The target is a DUF4258 domain-containing protein from Rhodospirillaceae, and the binder is a nanobody of 122 residues.

Target sequence: MARRNVPTPIFPAHTKRLHALVSAHDCGFKYTFHALEEMTKADILRNDVEYVLRRATVQKVEQNQFEETWNCVGSDMDERRLEIVVVAYEREIKIKIITAWVRRP

Starting nanobody: DVQLVESGGGSVQAGGSLRLSCAASGRTSIIDEMAWFRQAPGKEREFVVAIDLFSGSTSYADSVKGRFTISVDNAKDTVYLQMNSLKPEDTAVYYCAALAWDLETREQRVYWGLGTQVTVSS

Predicted complex (target, then binder):
């Protein structure tokens, strides 16, 4: 079944900021319990998340009552398409992983 | 350097309520998130609920939404789980867990309590 393609990312500035953050030598990757449980279900390793985030595009930016989240989409080393929801703490050189899953083909 | 002690478990009839507590001690300032997990005999441990200690954001497993409520008392470093409308399938050992961030090593660690038994009779 063919899917409608997702349009070109509308958040190029956020994508640049993401890559700058996760490429920093000392960037800290912090996971939530929810993210770890979802990653276990989908057989996503921490190294998969780091690999994807260095190459991902930001395709959604949301503000909830607590934090701004970015939905980052990219391929892992096995060519699975992952979607990873993050909160960027650019001044602290840290990124929090809220959840991750394998996108449907 | 972080210890977690659960209490409040016990036996209750279906439809009843229990309140679990998890007291954190040691280097509690490094804890960012606390959670409850549970494990029934012969089953894998499953996620129940988590709370971000700084934002207050919560995440609940679908099976407990509307019945269970997590809360925290940061002054005491204690997390509570209010369990209402209990069902026999809620019978399990309930574990408290904490995610901590070590600024020096820039590594995340998980700490676990020893667990408290909850038994719900039909």
């Amino acid at each position: 079944m063919a899917r409608r393609n997702v349009p070109t990312p509308i958040f190029p500035a956020h994508t640049k900021r993401l890559h700058a953050l996760v490429s920093a030598h000392d960037c800290g990757f912090k996971y939530t319990f929810h993210a770890l449980e979802e990653m276990t279900k989908a057989d996503i390793l921490r190294n998969d998340v780091e690999y994807v985030l260095r190459r991902a595009t930001v395709q959604k930016v949301e503000q909830n009552q607590f934090e701004e989240t970015w939905n980052c989409v990219g391929s892992d080393m096995d060519e699975r398409r992952l979607e990873i929801v993050v909160v960027a703490y650019e001044r602290e050189i840290k990124i929090k992983i809220i959840t991750a899953w394998v996108r449907r083909p | 350097d972080v210890q977690l002690v659960e209490s409040g478990g016990g036996s209750v009839q279906a439809g009843g309520s229990l309140r679990l507590s998890c007291a954190a001690s040691g280097r509690t300032s490094i804890i960012d998130e606390m959670a409850w997990f549970r494990q029934a005999p012969g089953k894998e441990r499953e996620f129940v609920v988590a709370i971000d200690l700084f934002s207050g954001s919560t995440s609940y497993a679908d099976s407990v939404k509307g019945r269970f409520t997590i809360s925290v008392d940061n002054a005491k470093d204690t997390v509570y789980l209010q369990m209402n409308s209990l069902k026999p399938e809620d019978t399990a050992v309930y574990y408290c867990a904490a995610l901590a961030w070590d600024l020096e090593t820039r590594e995340q660690r998980v700490y676990w309590g020893l667990g408290t038994q909850v038994t719900v009779s039909s």

Residues are numbered sequentially along each chain, not by an antibody scheme. The site on the target includes a strand from G28 to T32, helical residues such as F33, L36 and E37, loop residues D26, F66 and E67, and the stretch around K94 and K96. Every structure and binding effect described here is computed, not measured. Each trial makes a change to the parent sequence, meaning the best design up to that point.

Compare the V110L variant, changed in CDR3, with the starting nanobody: which binds the target more tightly?

Prediction: The V110L variant. Valine and leucine both rest against the target's F33, so the partner is the same. Leucine reaches farther and may fit the aromatic ring more snugly. V110L joins the parent sequence.

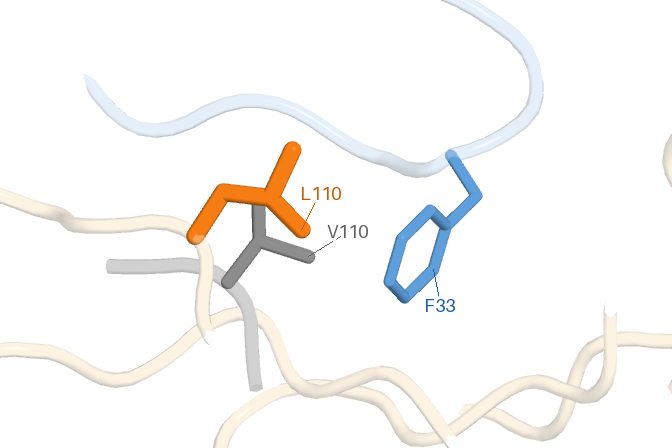
V110L beside the target's F33, with the old side chain in gray, the new one in orange and target residues in blue. These views use one predicted model apiece and draw its polar contacts as dashes; the text goes by what most predictions agree on, which may be fewer bonds.

Is binding diminished by A35L, in CDR1?

Prediction: Yes, diminished. Leucine still meets the target's F33, but the nanobody settles differently. Its E33 and A50 lose that ring and its F47 loses the target's E37, while CDR2 gains contacts with the target's F66, E67 and Y89. There seems to be too little room for leucine, and A35 stays.

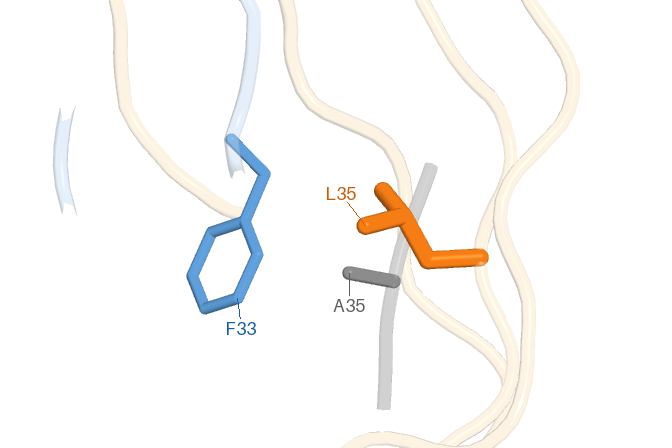
A35L with the target's F33.

Is the D52F variant, changed in CDR2, the better binder?

Prediction: No, comparable. Aspartate forms a salt bridge with the target's K96. Phenylalanine gives that up and leans on the target's T32, which the binder's E33 stops touching. The new packing may offset the losses, and the parent sequence keeps D52.

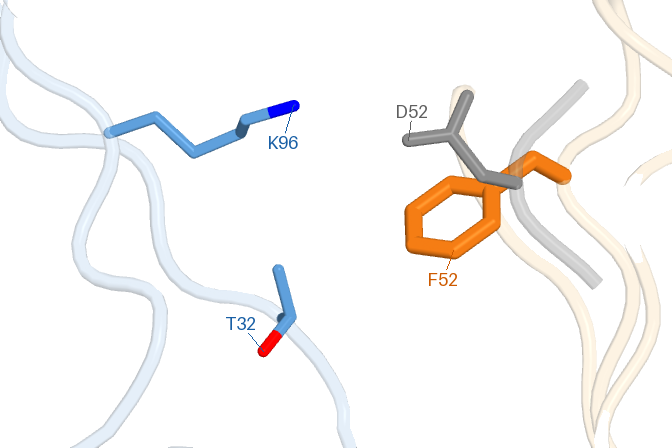
D52F with the target's T32 and K96.

If E33Y is made in CDR1, does binding suffer?

Prediction: Yes, severely. The binder's glutamate lies against the target's T32 and F33 and hydrogen bonds to the backbone of F33. Tyrosine touches both residues and reaches the target's K30 too, but the hydrogen bond is gone. Extra surface apparently cannot replace that polar anchor, so the change is dropped.

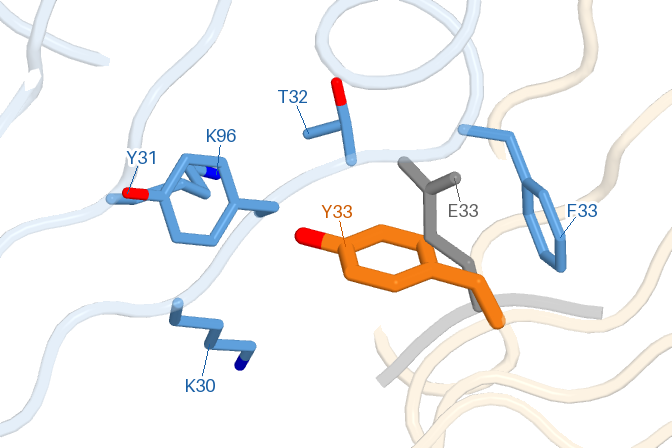
E33Y with the target's K30, Y31, T32, F33 and K96.

Should we worry that A98Y, in CDR3, might weaken binding?

Prediction: Yes, binding worsens. Either side chain only grazes the target's F33, and the differences appear elsewhere. The binder's A50 loses the target's F33, W101 loses K94, and R106 loses its hydrogen bond to the backbone of E92, although the binder's F54 gains the target's Y89. The bulky ring probably unsettles the loop. A98 stays.

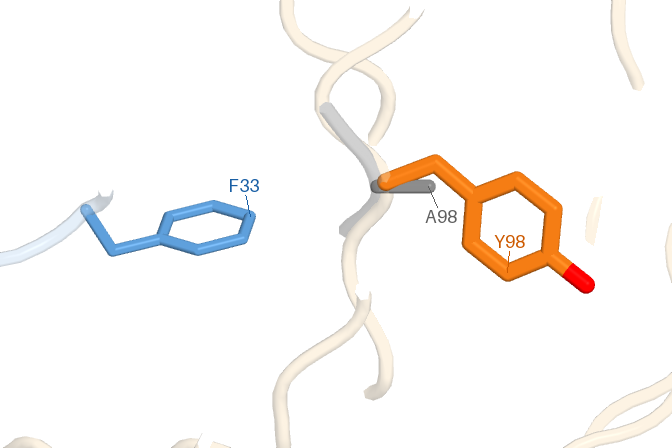
A98Y with the target's F33.

Which binds more tightly, the parent sequence or its CDR3 variant R106D?

Prediction: Neither; they look equivalent. Arginine hydrogen bonds to the target's backbone at D26, E92 and I93, whereas aspartate merely brushes D26. The binder's S57 picks up the target's F66, but the contacts do not clearly explain why losing those bonds costs so little. R106 is kept.

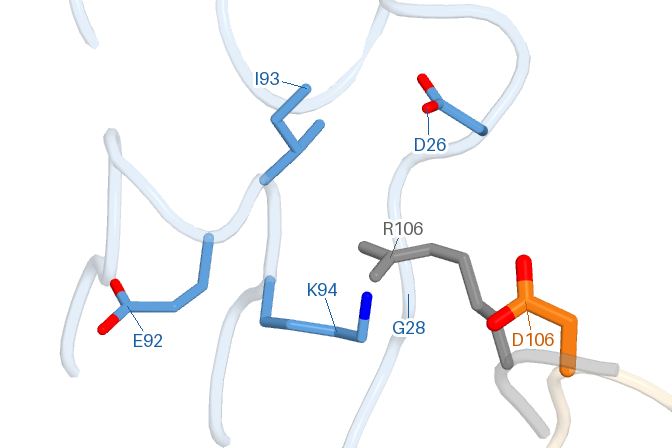
R106D with the target's D26, G28, E92, I93 and K94.

Does L99V, in CDR3, diminish binding?

Prediction: Yes, greatly. Leucine spans the target's T32, F33 and L36, while the shorter valine reaches only F33. This suggests that the patch needs a nonpolar side chain long enough to cover it. L99 remains.

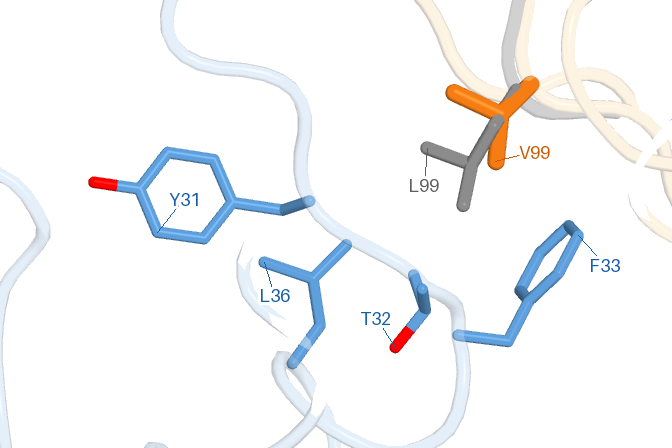
L99V with the target's Y31, T32, F33 and L36.

Does F54Y, in CDR2, make a better binder?

Prediction: No, a comparable one. Neither ring holds a lasting contact with the target here, so the added hydroxyl presumably has nothing to engage. The parent sequence keeps F54.

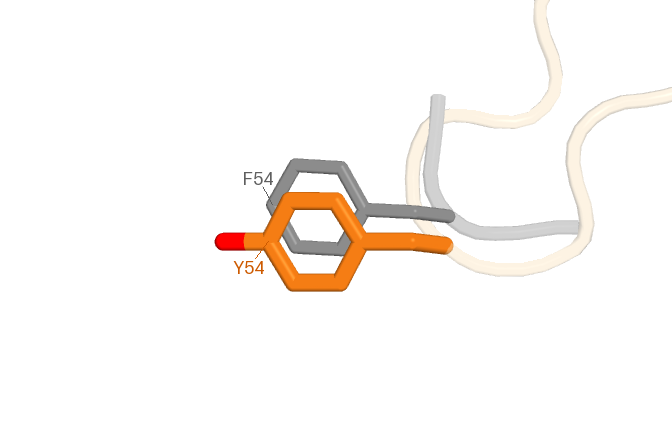
F54Y, with no target residue close enough to be drawn.

Would binding suffer with W101Y in CDR3?

Prediction: Yes, it would. Tryptophan lies across the target's G28, K30 and K94, but tyrosine only skims G28 and F29. The binder's R106 also loses its bond to the backbone of the target's E92, while F54 gains the target's Y89. Tryptophan's broad face likely suits the exposed strand at glycine and the hydrocarbon stems of the lysines. W101 stays.

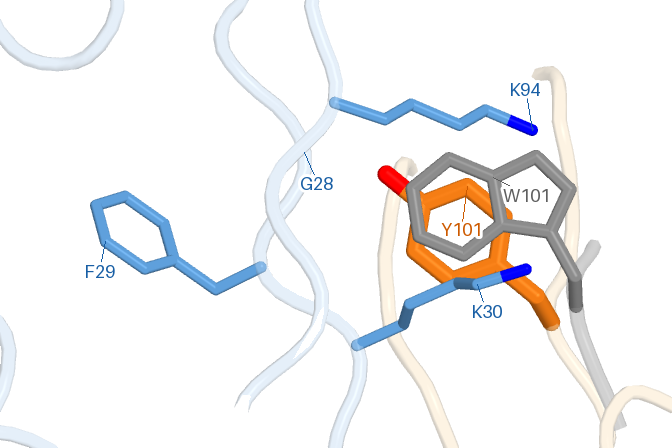
W101Y with the target's G28, F29, K30 and K94.

Is there reason to fear that S55N, in CDR2, harms binding?

Prediction: No, it should enhance it. Asparagine keeps serine's contact with the target's F66, and the binder's S57 now joins it there. The larger polar side chain may help CDR2 settle against this target loop. S55N is carried forward alongside V110L.

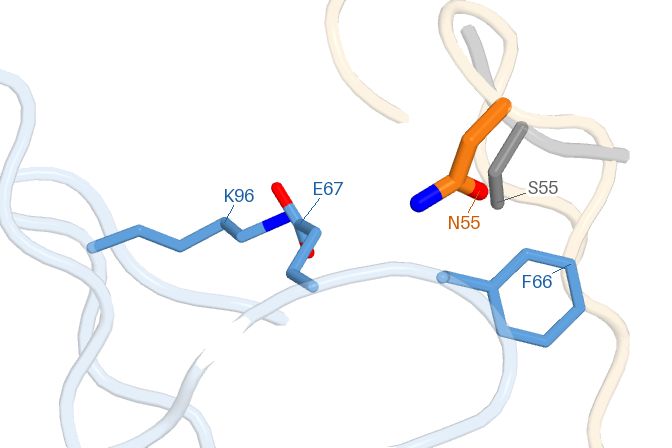
S55N with the target's F66, E67 and K96.

Set the CDR3 variant L99I against the parent sequence: which binds more tightly?

Prediction: The parent sequence, by a wide margin. Isoleucine retains the target's T32 and F33 but misses L36. Like valine, it branches next to the backbone, and both lose L36, so leucine's shape seems to matter as well as its size. The change is discarded.

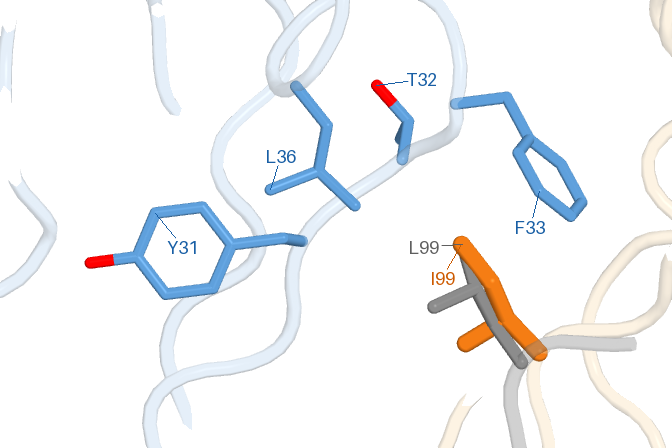
L99I with the target's Y31, T32, F33 and L36.

Is binding reduced by L110H, in CDR3?

Prediction: Yes, reduced. Histidine abandons leucine's contact with the target's F33 and only brushes L36 and R46, and the binder's L99 loses L36. New contacts from the binder's S59 to the target's H34, including a hydrogen bond, and from W101 to the target's F29 do not make up for it. A polar ring appears ill suited to this greasy patch, and L110 stays.

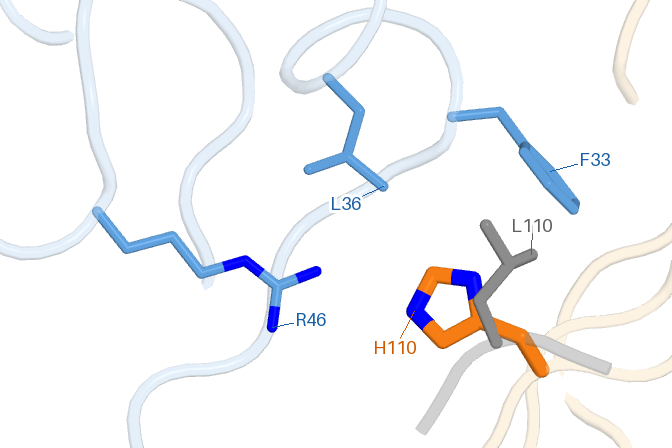
L110H with the target's F33, L36 and R46.

Is the R106Y variant, changed in CDR3, a better binder than the parent sequence?

Prediction: No, worse. Arginine's hydrogen bonds to the target's backbone at D26, E92 and I93 give way to a glancing touch on D26. Aspartate loses the same bonds without an evident penalty, so their loss alone does not explain this result. R106 remains.

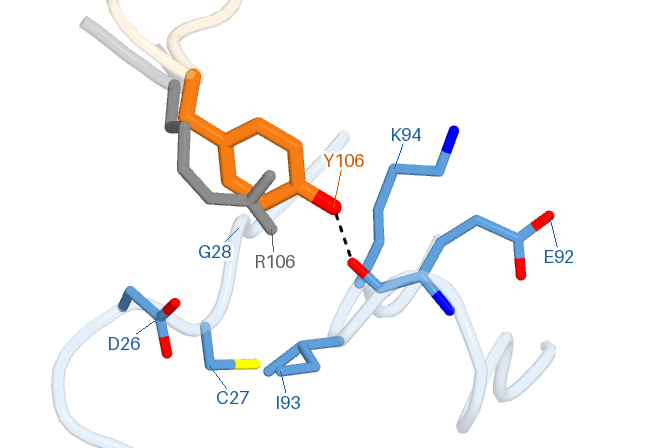
R106Y with the target's D26, C27, G28, E92, I93 and K94.

If A98G is made in CDR3, does binding suffer?

Prediction: Yes, it suffers. Glycine, like alanine, hardly meets the target's F33, but the neighboring L99 loses the target's L36. Glycine may loosen the loop where tyrosine crowds it, which would make alanine a support for the residues around it. A98 is retained.

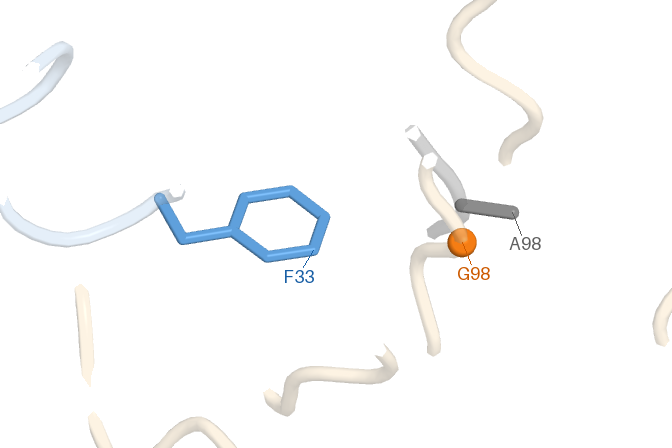
A98G with the target's F33.

Should Q108Y, in CDR3, make us worry about binding?

Prediction: Yes, binding worsens sharply. Glutamine sits against the target's K30 and Y31 and hydrogen bonds to the backbone of Y31. With tyrosine, the nanobody cannot be placed reliably on the target, so its new contacts are unknown. A slim amide probably pairs with this strand in a way the ring cannot. Q108 stays.

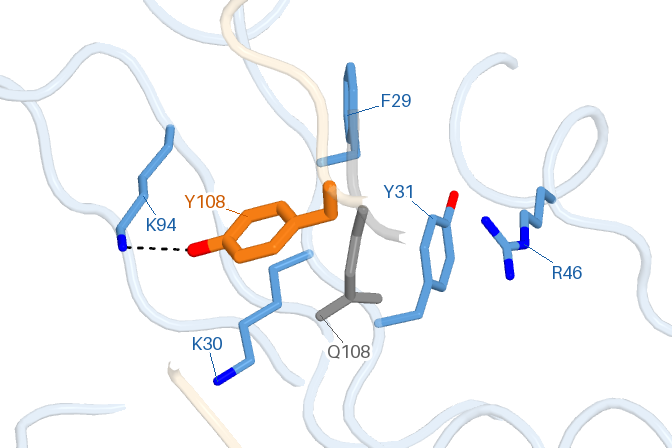
Q108Y with the target's F29, K30, Y31, R46 and K94.

Between the CDR3 variant A97I and the parent sequence, which binds more tightly?

Prediction: The parent sequence, by far. Both side chains touch the target's F33, so the contacts do not explain the drop. As at the binder's position 35, a larger side chain may crowd the space that the ring occupies. A97 is kept.

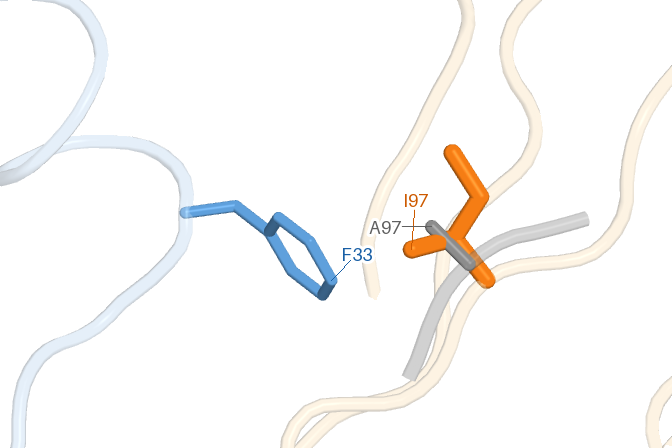
A97I with the target's F33.

Is binding diminished by R106T, in CDR3?

Prediction: Yes, diminished. Threonine makes no persistent contact with the target, giving up arginine's backbone bonds at D26, E92 and I93. No replacement tried here improves on arginine, though why aspartate is tolerated when threonine and tyrosine are not is unclear. R106 stays.

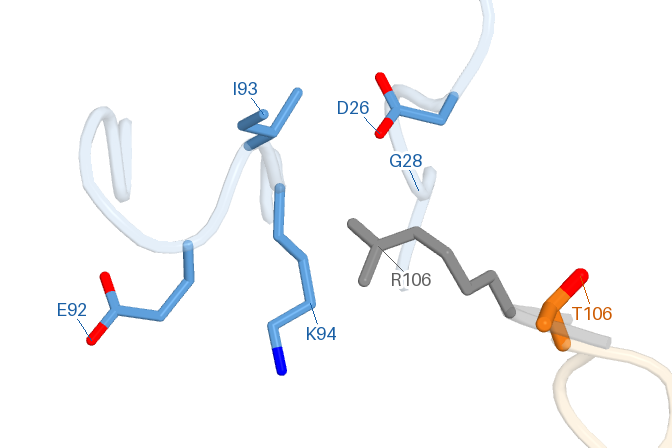
R106T with the target's D26, G28, E92, I93 and K94.

Is the E33D variant, changed in CDR1, the better binder?

Prediction: Yes, better. Aspartate keeps the contacts with the target's T32 and F33 and the hydrogen bond to the F33 backbone that tyrosine loses. CDR2 also adjusts: F54 gains the target's F66 and E67, S57 lets go of F66, and D52 comes near the like-charged E67. The shorter acid may hold the same anchor with a closer fit. E33D is carried forward.

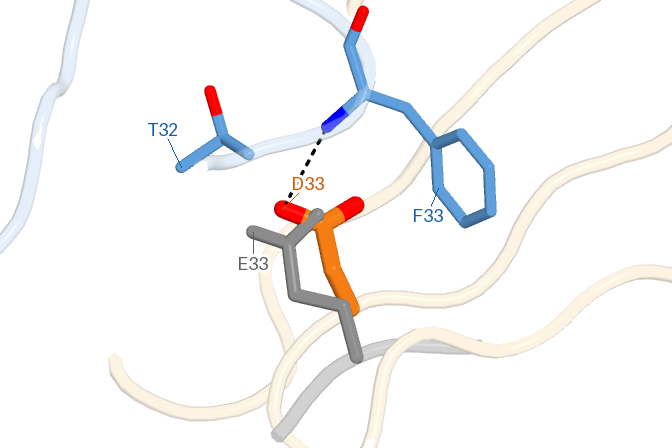
E33D with the target's T32 and F33.

The best design overall combines V110L, S55N and E33D. It is predicted to bind far better than the starting nanobody, and its interface is modelled with confidence.

Final nanobody: DVQLVESGGGSVQAGGSLRLSCAASGRTSIIDDMAWFRQAPGKEREFVVAIDLFNGSTSYADSVKGRFTISVDNAKDTVYLQMNSLKPEDTAVYYCAALAWDLETREQRLYWGLGTQVTVSS

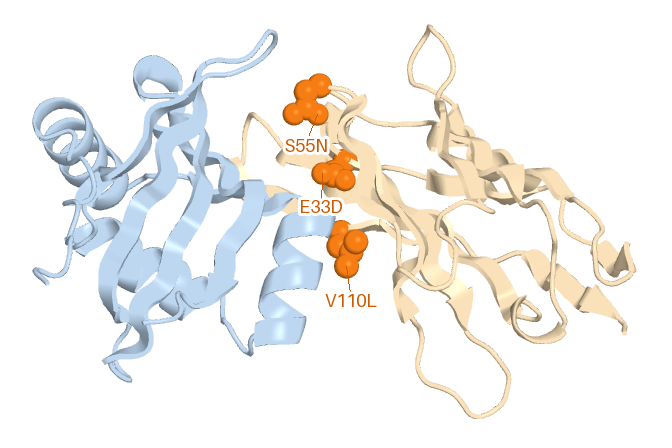
The final complex, with the target in pale blue, the binder in pale orange and the side chains that differ from the start as orange spheres.

The predictions favor a binder that encloses the target's F33 without crowding it. The binder's A35, F37, A50, A97, L99 and L110 all meet that ring. Alanine is preferred at 35 and 97, and leucine at 110 and at 99, where it also reaches the target's L36. Alanine at 98 seems to support this arrangement.

Along the target's strand and the start of its helix, the predictions favor a short acid at binder position 33 and glutamine at 108, each hydrogen bonding to the target's backbone, with tryptophan at 101 covering the target's G28, K30 and K94. The binder's D32 forms a salt bridge with the target's K30, though it goes untested. Toward the edge, asparagine is favored at 55, where in the final model it touches the target's F66 and hydrogen bonds to E67. Binder positions 52 and 54 tolerate the changes tried, and 106 accepts arginine or aspartate.

The changes to avoid, by these predictions, are added bulk at binder positions 35, 97 and 98, glycine at 98, valine or isoleucine at 99, histidine at 110, threonine at 106, and tyrosine at 33, 101, 106 or 108.